The target is a YxeA family protein from Enterococcus.

Target sequence: MKKIIFTALPFLLASGGIFYWYHDNYGTNDYYTKINQAGTRTYIGEGAGHKVYKYRYKLASFNACGEELDIDFNSRKDHPMKKDAYLIVHVNHKKGVMGWEEIAKSQLPKKAENHLN

Starting binder: DEEERLLRRLLDDDDDDDGQPNRYKKIKEKVIRVVFIVNFALFVVLRALYALGVSESVVASVVAAAFIIVYKILKDIDADFNQ

Structure prediction before any mutation:
């Protein structure tokens, strides 16, 4: 009985430790925001004789409980994001904004929607 | 125009099927793979030590070394992601 527990313990600690590390470093909480500004054009560099840009956004976002979080992220492409688009934003407490997806206004939590109108 | 579009695509490597910025989601698959590899390696090592009849102190030392290696693997994954 004791040898079985002693043998199993390293497996549980390894698996638990790795998953704890993963959730601590890559776990996210969902926040909702609206693209209510044009973004700040940021020069990245040149390629093939042409300048390359991305757009930086500093927005207020709100979780499902209505709690505010200011977010800062860059567009993924060399064009501004669609104005008045609603986003669900995945935020990690260590790394900041990890990703986002566009959603419909009807998909917003009520408390977040109240702040984004 | 054509060369500029190709450069923009090379700079935006998350332009995949779902159209989502999912680079961090791929880490989950890496982590699951690491979990399986680590458990398999631990099983092999512990079975070998058990067959050799080594003391509990030796087993604990080997397990501790394995955990340090796992920590370094996780740190390397995180460093690659942050690049």
């Amino acid at each position: 009985m004791k040898k079985i527990i002693f043998t199993a313990l390293p497996f549980l600690l390894a698996s638990g430790g790795i998953f704890y590390w993963y959730h601590d470093n890559y776990g996210t909480n969902d926040y909702y925001t609206k693209i209510n500004q044009a973004g700040t054009r940021t020069y990245i560099g040149e390629g093939a004789g042409h300048k390359v840009y991305k757009y930086r956004y500093k927005l207020a976002s709100f979780n499902a409980c209505g709690e505010e979080l200011d977010i800062d992220f860059n567009s993924r492409k060399d064009h501004p994001m669609k104005k008045d688009a609603y986003l669900i934003v995945h935020v990690n407490h260590k790394k900041g904004v990890m990703g986002w997806e566009e959603i419909a206004k009807s998909q917003l939590p009520k408390k977040a929607e109240n702040h984004l109108n | 125009d054509e060369e500029e579009r190709l450069l923009r695509r090379l700079l935006d490597d998350d332009d995949d099927d779902d159209g989502q910025p999912n680079r961090y989601k791929k880490i989950k698959e890496k982590v699951i793979r690491v979990v399986f590899i680590v458990n398999f390696a631990l099983f092999v090592v512990l079975r070998a030590l058990y067959a050799l009849g080594v003391s509990e102190s030796v087993v604990a030392s080997v397990v501790a070394a394995a955990f340090i290696i796992v920590y370094k693997i996780l740190k390397d994954i995180d460093a690659d992601f942050n690049q």

All structures and outcomes here are computed, and none has been checked by experiment.

## Glu3, Leu7 and Val35

Q: What do Glu3Gly, Leu7Tyr and Val35Ala do to the starting binder? Glu3 and Leu7, in helix 1, have no steady contacts, while Val35, in helix 2, meets the target's Ile18 and Phe19.

A: The modelled interface is about as good, so the start remains the working design. Helix 1 gains contacts around the target's Gly47 and Val52, but losses elsewhere, including Ala35's contact with target Phe19, may offset them.

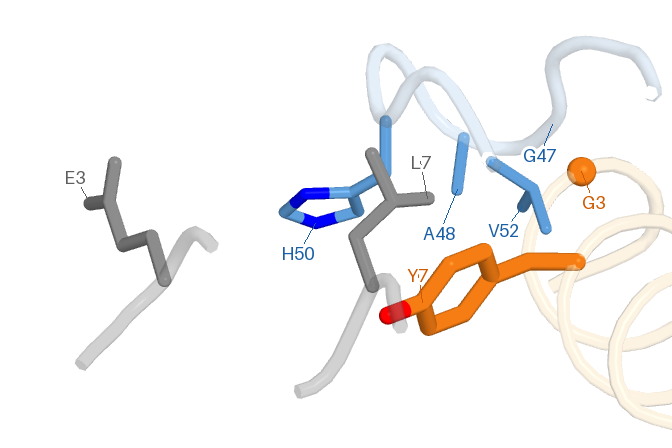
Leu7Tyr and Glu3Gly by target Gly47, Ala48, His50 and Val52, with old side chains gray, new ones orange and target residues blue. These views use one predicted model apiece and draw its polar contacts as dashes; the text follows the consensus of the predictions, so the two can differ.

## Val34, Leu42 and Leu74

Q: What about Val34Leu, Leu42Ile and Leu74Phe? Val34 grazes the target's Ile18, Leu42 meets its Phe11, and Leu74, in helix 3, lies against its Ile18 and Trp21.

A: This variant is far less likely to bind, by the model, and cannot be placed reliably. Reshaped side chains may crowd the target's helix.

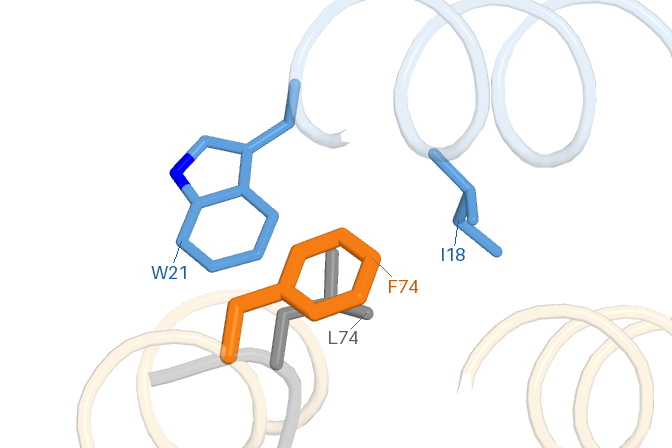
Leu74Phe beside target Ile18 and Trp21.

## Pro21, Tyr24 and Phe81

Q: How do Pro21Met, Tyr24Glu and Phe81Tyr fare? On the target, the loop residue Pro21 touches Arg76, Gly99 and Trp100, Tyr24 touches Thr28 and Met98, and Phe81 touches Tyr26, Lys95 and Met98.

A: The calculation disfavors them. Tyr81 keeps its partners, but Met21 makes only glancing contact, and Glu24 trades ring packing for a hydrogen bond to target His90. Lost packing is a plausible cause.

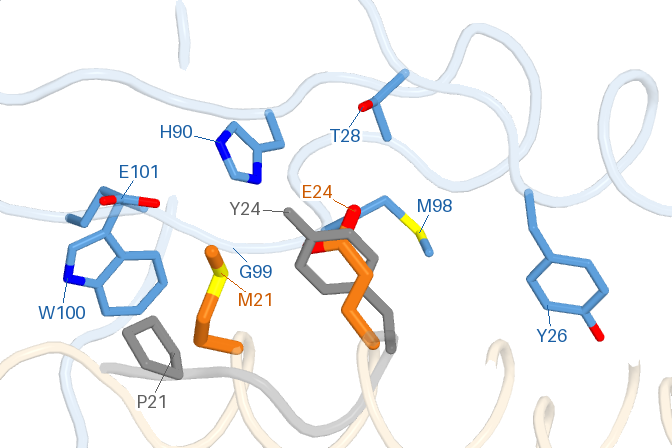
Tyr24Glu and Pro21Met near target Thr28, His90, Met98 and Gly99.

## Glu3, Leu6 and Leu7

Q: What if Glu3Gly and Leu7Tyr come with Leu6Arg? None of the three original residues holds a steady contact.

A: A stronger binder is expected, and it becomes the working design. Gly3 hydrogen-bonds backbone to backbone with target Ala48, Arg6 bonds to the backbone of target Glu46, and Tyr7 rests against the target's Gly47, His50 and Val52. The binder's Leu10 also engages these strands. The advantage over the first variant could come from adding Arg6, keeping Val35, or both.

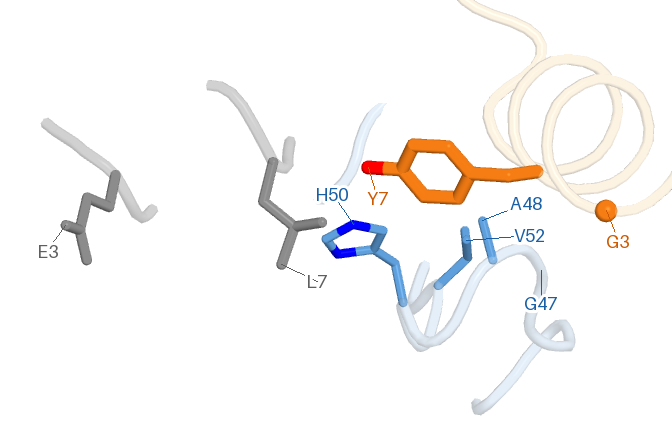
Leu7Tyr and Glu3Gly beside target Gly47, Ala48, His50 and Val52.

## Asp15, Tyr24 and Tyr50

Q: What follows from Asp15Gly, Tyr24Leu and Tyr50Arg? Asp15 forms a salt bridge with target Lys77, Tyr24 meets the target's Thr28, His90 and Met98, and Tyr50 has no regular partner.

A: The modelled interface deteriorates. Gly15 cannot form the bridge, and Leu24 retains only target Met98. Either loss could matter, as could glycine loosening helix 1.

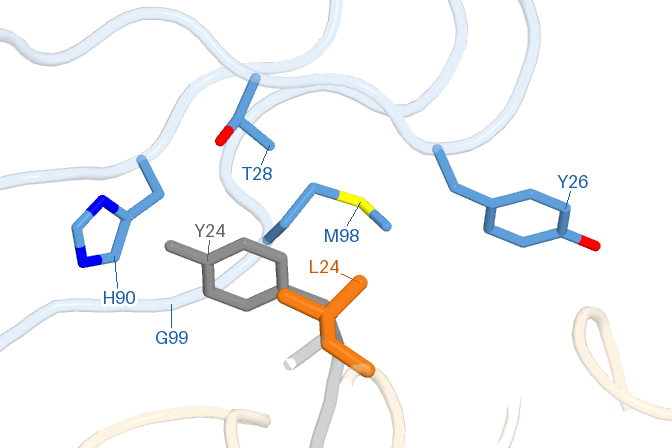
Tyr24Leu near target Thr28, His90 and Met98.

## Val31 and Asp78

Q: What is the effect of Val31Ile and Asp78Met? Val31 touches target Tyr22. Asp78 lies against the target's Trp21, hydrogen-bonds to its Tyr26 and forms a salt bridge with its Lys95.

A: The pair is computed to be very unfavorable, with no dependable placement. Methionine cannot reproduce aspartate's polar bonds, a likely cost, though Ile31 may contribute.

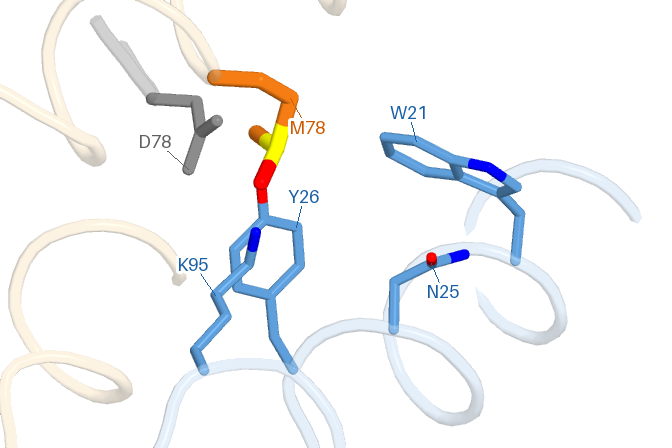
Asp78Met near target Trp21, Tyr26 and Lys95.

## Leu10, Asp12 and Asn22

Q: How does the binder take Leu10Ala, Asp12Lys and Asn22Leu? On the target, Leu10 contacts Gly45, Glu46, Val52 and Lys54, Asp12 brushes Lys54 and Arg76, and Asn22 hydrogen-bonds to Arg76 and Glu101.

A: Weaker binding is expected. Ala10 hardly reaches the strands, Lys12 finds no partner, and Leu22 exchanges hydrogen bonds for contact with target Gly99. Those lost contacts probably add up.

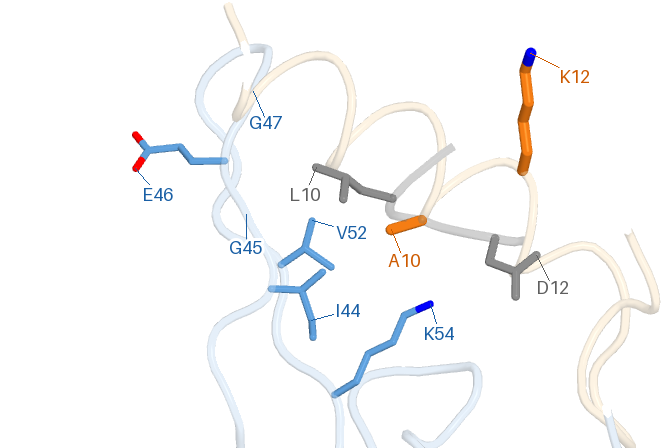
Leu10Ala and Asp12Lys near target Gly45, Glu46, Val52 and Lys54.

## Arg6, Val34 and Val63

Q: Where do Arg6Gln, Val34Ala and Val63Ala lead? Arg6 bonds to the backbone of target Glu46, Val34 skims target Ile18, and Val63 meets target Pro10.

A: The modelled interface deteriorates sharply. Gln6 and Ala34 lose their contacts, while Ala63 keeps its own. Trimming both valines might also loosen the binder's helices.

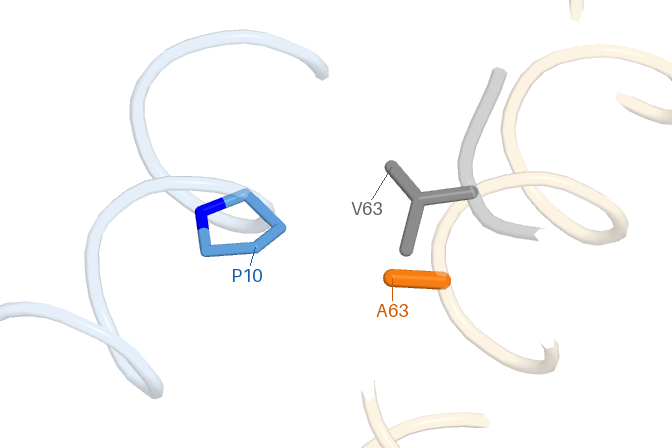
Val63Ala beside target Pro10.

## Glu56, Val63 and Leu74

Q: What happens with Glu56Met, Val63Ile and Leu74Tyr in helix 3? Glu56 has no lasting contact, Val63 touches target Pro10, and Leu74 meets the target's Ile18 and Trp21.

A: The calculation strongly disfavors them and settles on no trustworthy complex. Both variants with a ring at binder position 74 behave this way, suggesting limited room, though neither isolates it.

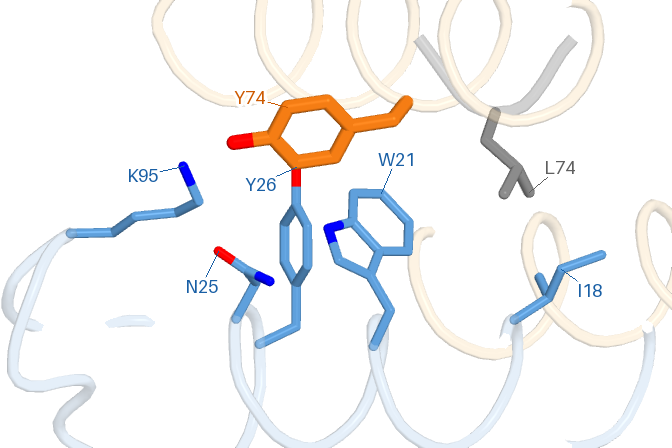
Leu74Tyr near target Ile18, Trp21 and Tyr26.

## Asn22, Asn39 and Asp78

Q: What of Asn22Glu, Asn39Leu and Asp78Met? On the target, Asn22 bonds to Arg76 and Glu101, Asn39 touches Phe11 and bonds to Ser15, and Asp78 engages Trp21, Tyr26 and Lys95.

A: Binding is far less likely, by the model, and the pose is uncertain. Leu39 and Met78 give up polar groups, and Glu22 could repel target Glu101.

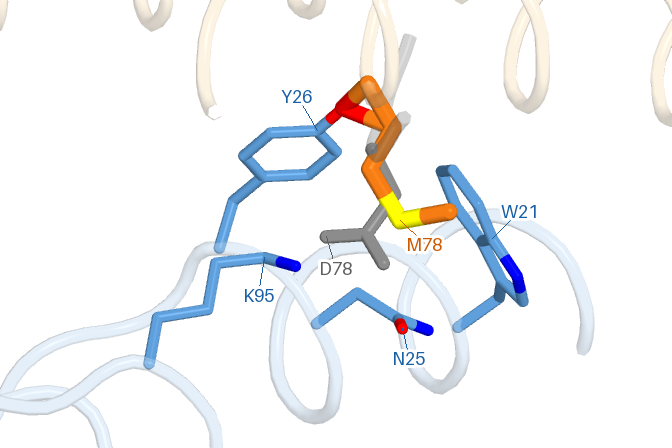
Asp78Met with target Trp21, Asn25, Tyr26 and Lys95.

## Leu10, Val31 and Glu56

Q: How do Leu10His, Val31Tyr and Glu56Tyr compare? Leu10 sits on the target's strands, Val31 meets its Tyr22, and Glu56 lacks a steady partner.

A: A much weaker binder is expected. Tyr31 reaches the target's Trp21, Tyr22 and Tyr26, and Tyr56 finds its Phe6, but the binder's Gly3, Tyr7 and His10 lose contacts. The new rings may shift the whole fit.

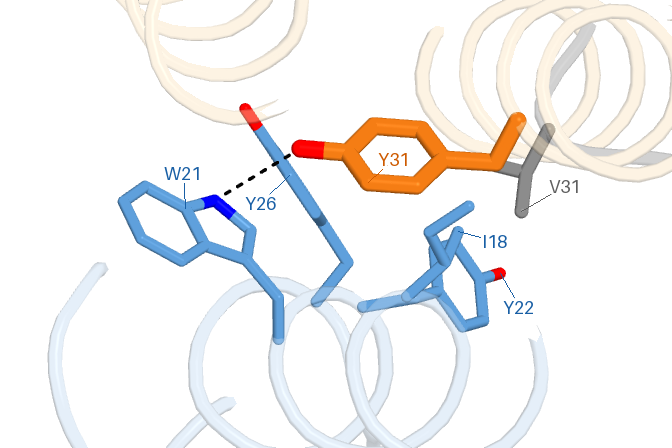
Val31Tyr among target Trp21, Tyr22 and Tyr26.

## Tyr7 and Asp78

Q: What do Tyr7Phe and Asp78Glu bring? Tyr7 touches the target's Gly47, His50 and Val52, and Asp78 engages its Trp21, Tyr26 and Lys95.

A: They are computed to be highly unfavorable, leaving no reliable pose. Glutamate keeps the charge, so aspartate's shorter reach may matter, but the missing hydroxyl at binder position 7 could too.

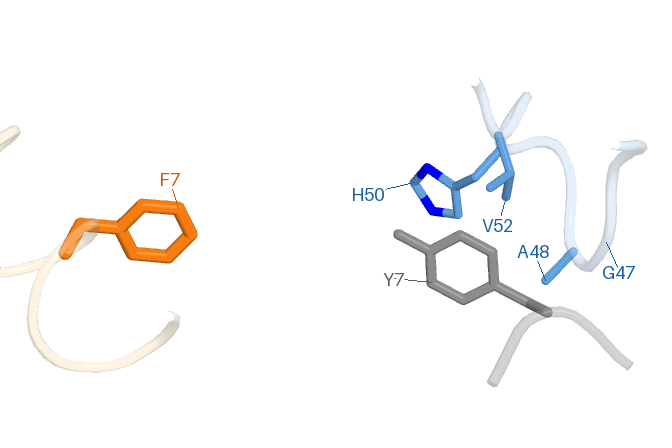
Tyr7Phe near target Gly47, His50 and Val52.

## Pro21 and Asn39

Q: What results from Pro21Tyr and Asn39Trp? Pro21 now has no steady contact, while Asn39 touches target Phe11 and hydrogen-bonds to target Ser15.

A: The modelled interface deteriorates greatly. Tyr21 reaches the target's Gly99 and Glu101, but Trp39 meets its Phe11 and Ser15 without the hydrogen bond. That loss, or a loop no longer stiffened by proline, may be responsible.

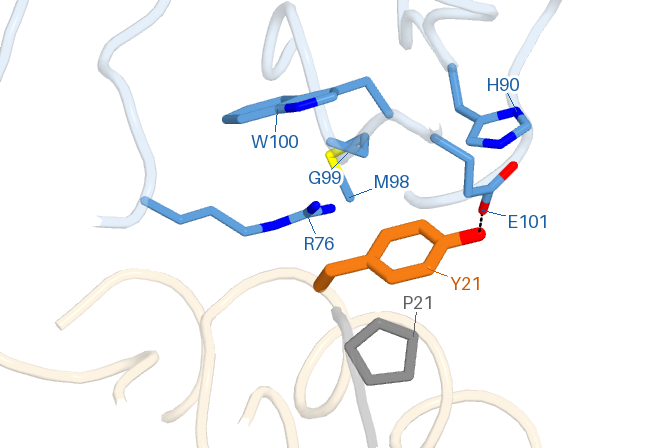
Pro21Tyr near target Gly99 and Glu101.

## Arg6, Leu10 and Val34

Q: What about Arg6His, Leu10Ser and Val34Ile? Arg6 and Leu10 contact the target's strands, and Val34 lightly touches its Ile18.

A: The calculation finds little difference, and the working design stays. Ile34 keeps the light contact, yet the binder's Gly3, His6, Tyr7 and Ser10 all lose contacts. The contacts do not explain this tolerance.

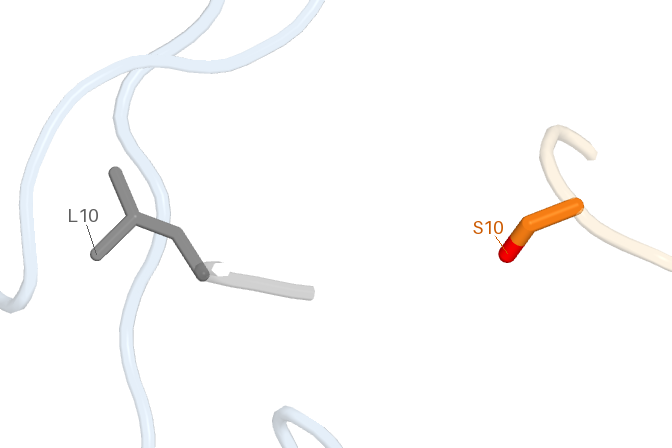
Leu10Ser, with no target residue near enough to draw.

## Pro21 and Ile27

Q: How do Pro21Leu and Ile27Val turn out? Pro21 has no regular partner, and Ile27 rests against the target's Tyr22 and Tyr26.

A: This variant is expected to bind much more weakly. Val27 keeps both tyrosines and Leu21 only skims the target, while the binder's Lys25 loses its salt bridge to target Glu101. Proline may help by shaping the loop.

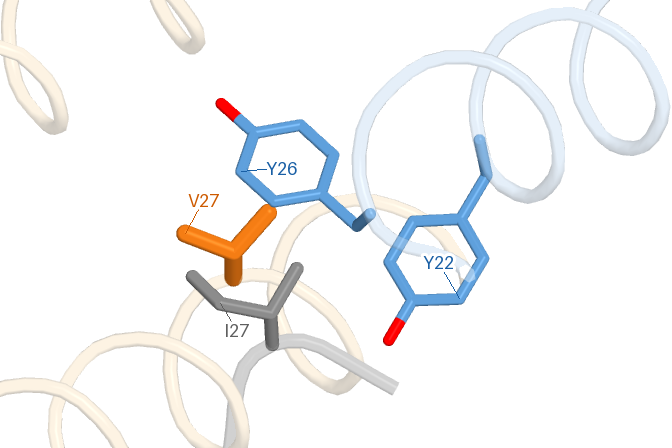
Ile27Val beside target Tyr22 and Tyr26.

## Ile68 and Phe81

Q: What comes of Ile68Glu and Phe81Tyr in helix 3? Ile68 has no steady contact, and Phe81 meets the target's Tyr26, Lys95 and Met98.

A: The modelled interface improves, making this the working design. Tyr81 keeps the same partners and Glu68 gains none, so contacts offer no explanation, and neither substitution can take sole credit.

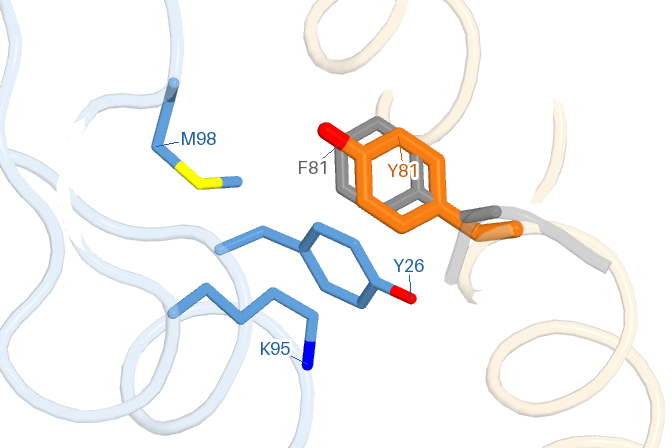
Phe81Tyr beside target Tyr26, Lys95 and Met98.

## Val38 and Asn82

Q: What do Val38Ile and Asn82Trp change? Val38 lies against target Ile18, and Asn82 brushes target Lys95.

A: The calculation heavily disfavors the pair. Trp82 leans on target Lys95, but Ile38 leaves target Ile18 and merely grazes target Ala14. Added bulk at either site may disturb the fit.

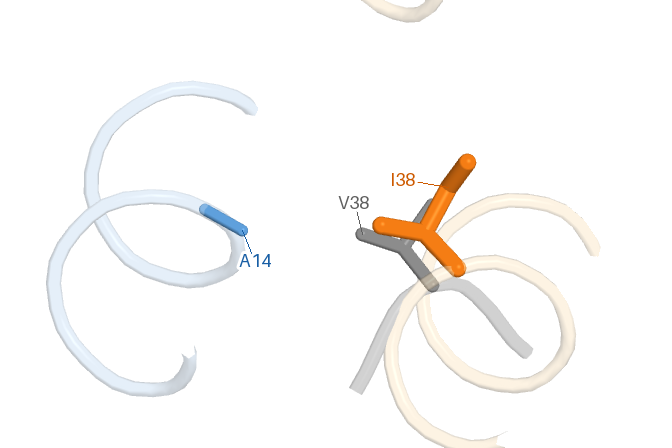
Val38Ile near target Ala14.

## Gly3 and Asn82

Q: And Gly3Asp with Asn82Tyr? Gly3 has its backbone bond to target Ala48, and Asn82 just reaches target Lys95.

A: Binding is less likely, by the model. Asp3 loses the bond, while Tyr82 settles against target Lys95. The acid or the ring could be the cost.

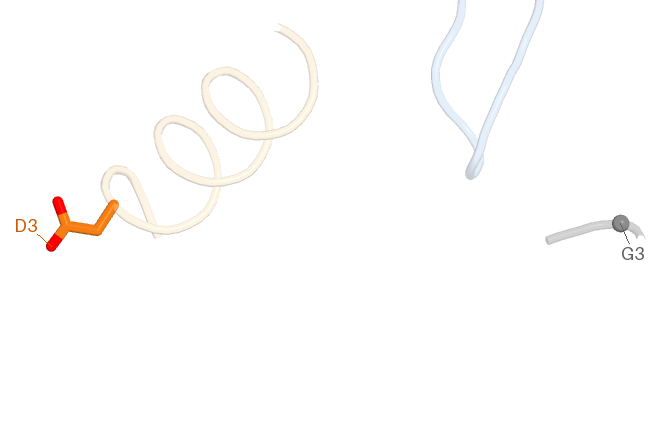
Gly3Asp, with no target residue close enough to show.

## Gly3 and Leu46

Q: How do Gly3Asn and Leu46Ile fare? Gly3 bonds to target Ala48, and Leu46, in helix 2, touches target Phe11.

A: Predicted binding is about level, so the working design stays. Asn3 still touches target Ala48, and Ile46 meets the target's Pro10 and Phe11, so both seem tolerable.

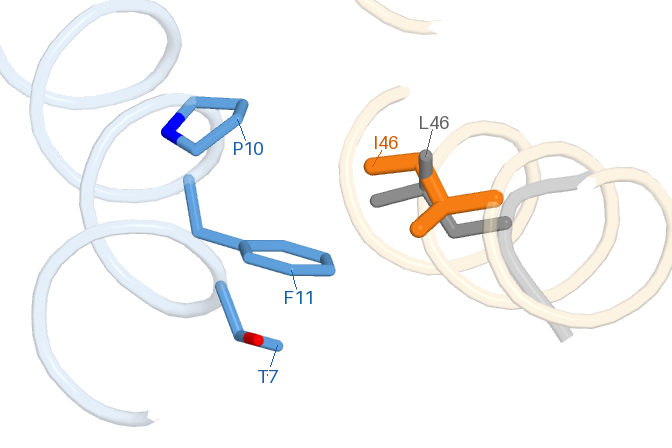
Leu46Ile beside target Pro10 and Phe11.

## The final design

The best design carries Glu3Gly, Leu6Arg, Leu7Tyr, Ile68Glu and Phe81Tyr. It has a confidently modelled interface and is expected to be a much stronger binder than the start.

Final binder: DEGERRYRRLLDDDDDDDGQPNRYKKIKEKVIRVVFIVNFALFVVLRALYALGVSESVVASVVAAAFEIVYKILKDIDADYNQ

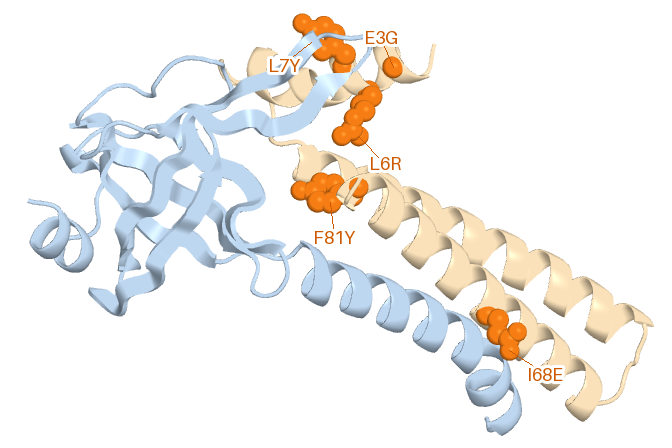
The final complex, with the target pale blue, the binder pale orange and substituted side chains as orange spheres.

The predictions favor a close hydrophobic fit along the target's helical stretch from Pro10 to Tyr26. The binder's Leu42, Phe43 and Leu46 cover target Phe11, and its Val63 and Phe67 cover target Pro10. Its Val35, Val38, Val70 and Leu74 surround target Ile18, and its Ile27 and Val31 meet target Tyr22. Short polar side chains complete this face: binder Asn39 for target Ser15, and binder Asp78 for target Tyr26 and Lys95.

The calculations also favor rings at binder positions 24 and 81, near target Met98. Binder Gly3, Arg6, Tyr7 and Leu10 add a patch on the target's strands, although one variant sheds much of it at no apparent cost.

They disfavor variants that replace the binder's Pro21, Tyr24, Asn39 or Asp78, enlarge its Val31 or Val38, or put rings at its positions 74 or 82. Every substitution came with others, so these are patterns rather than isolated effects.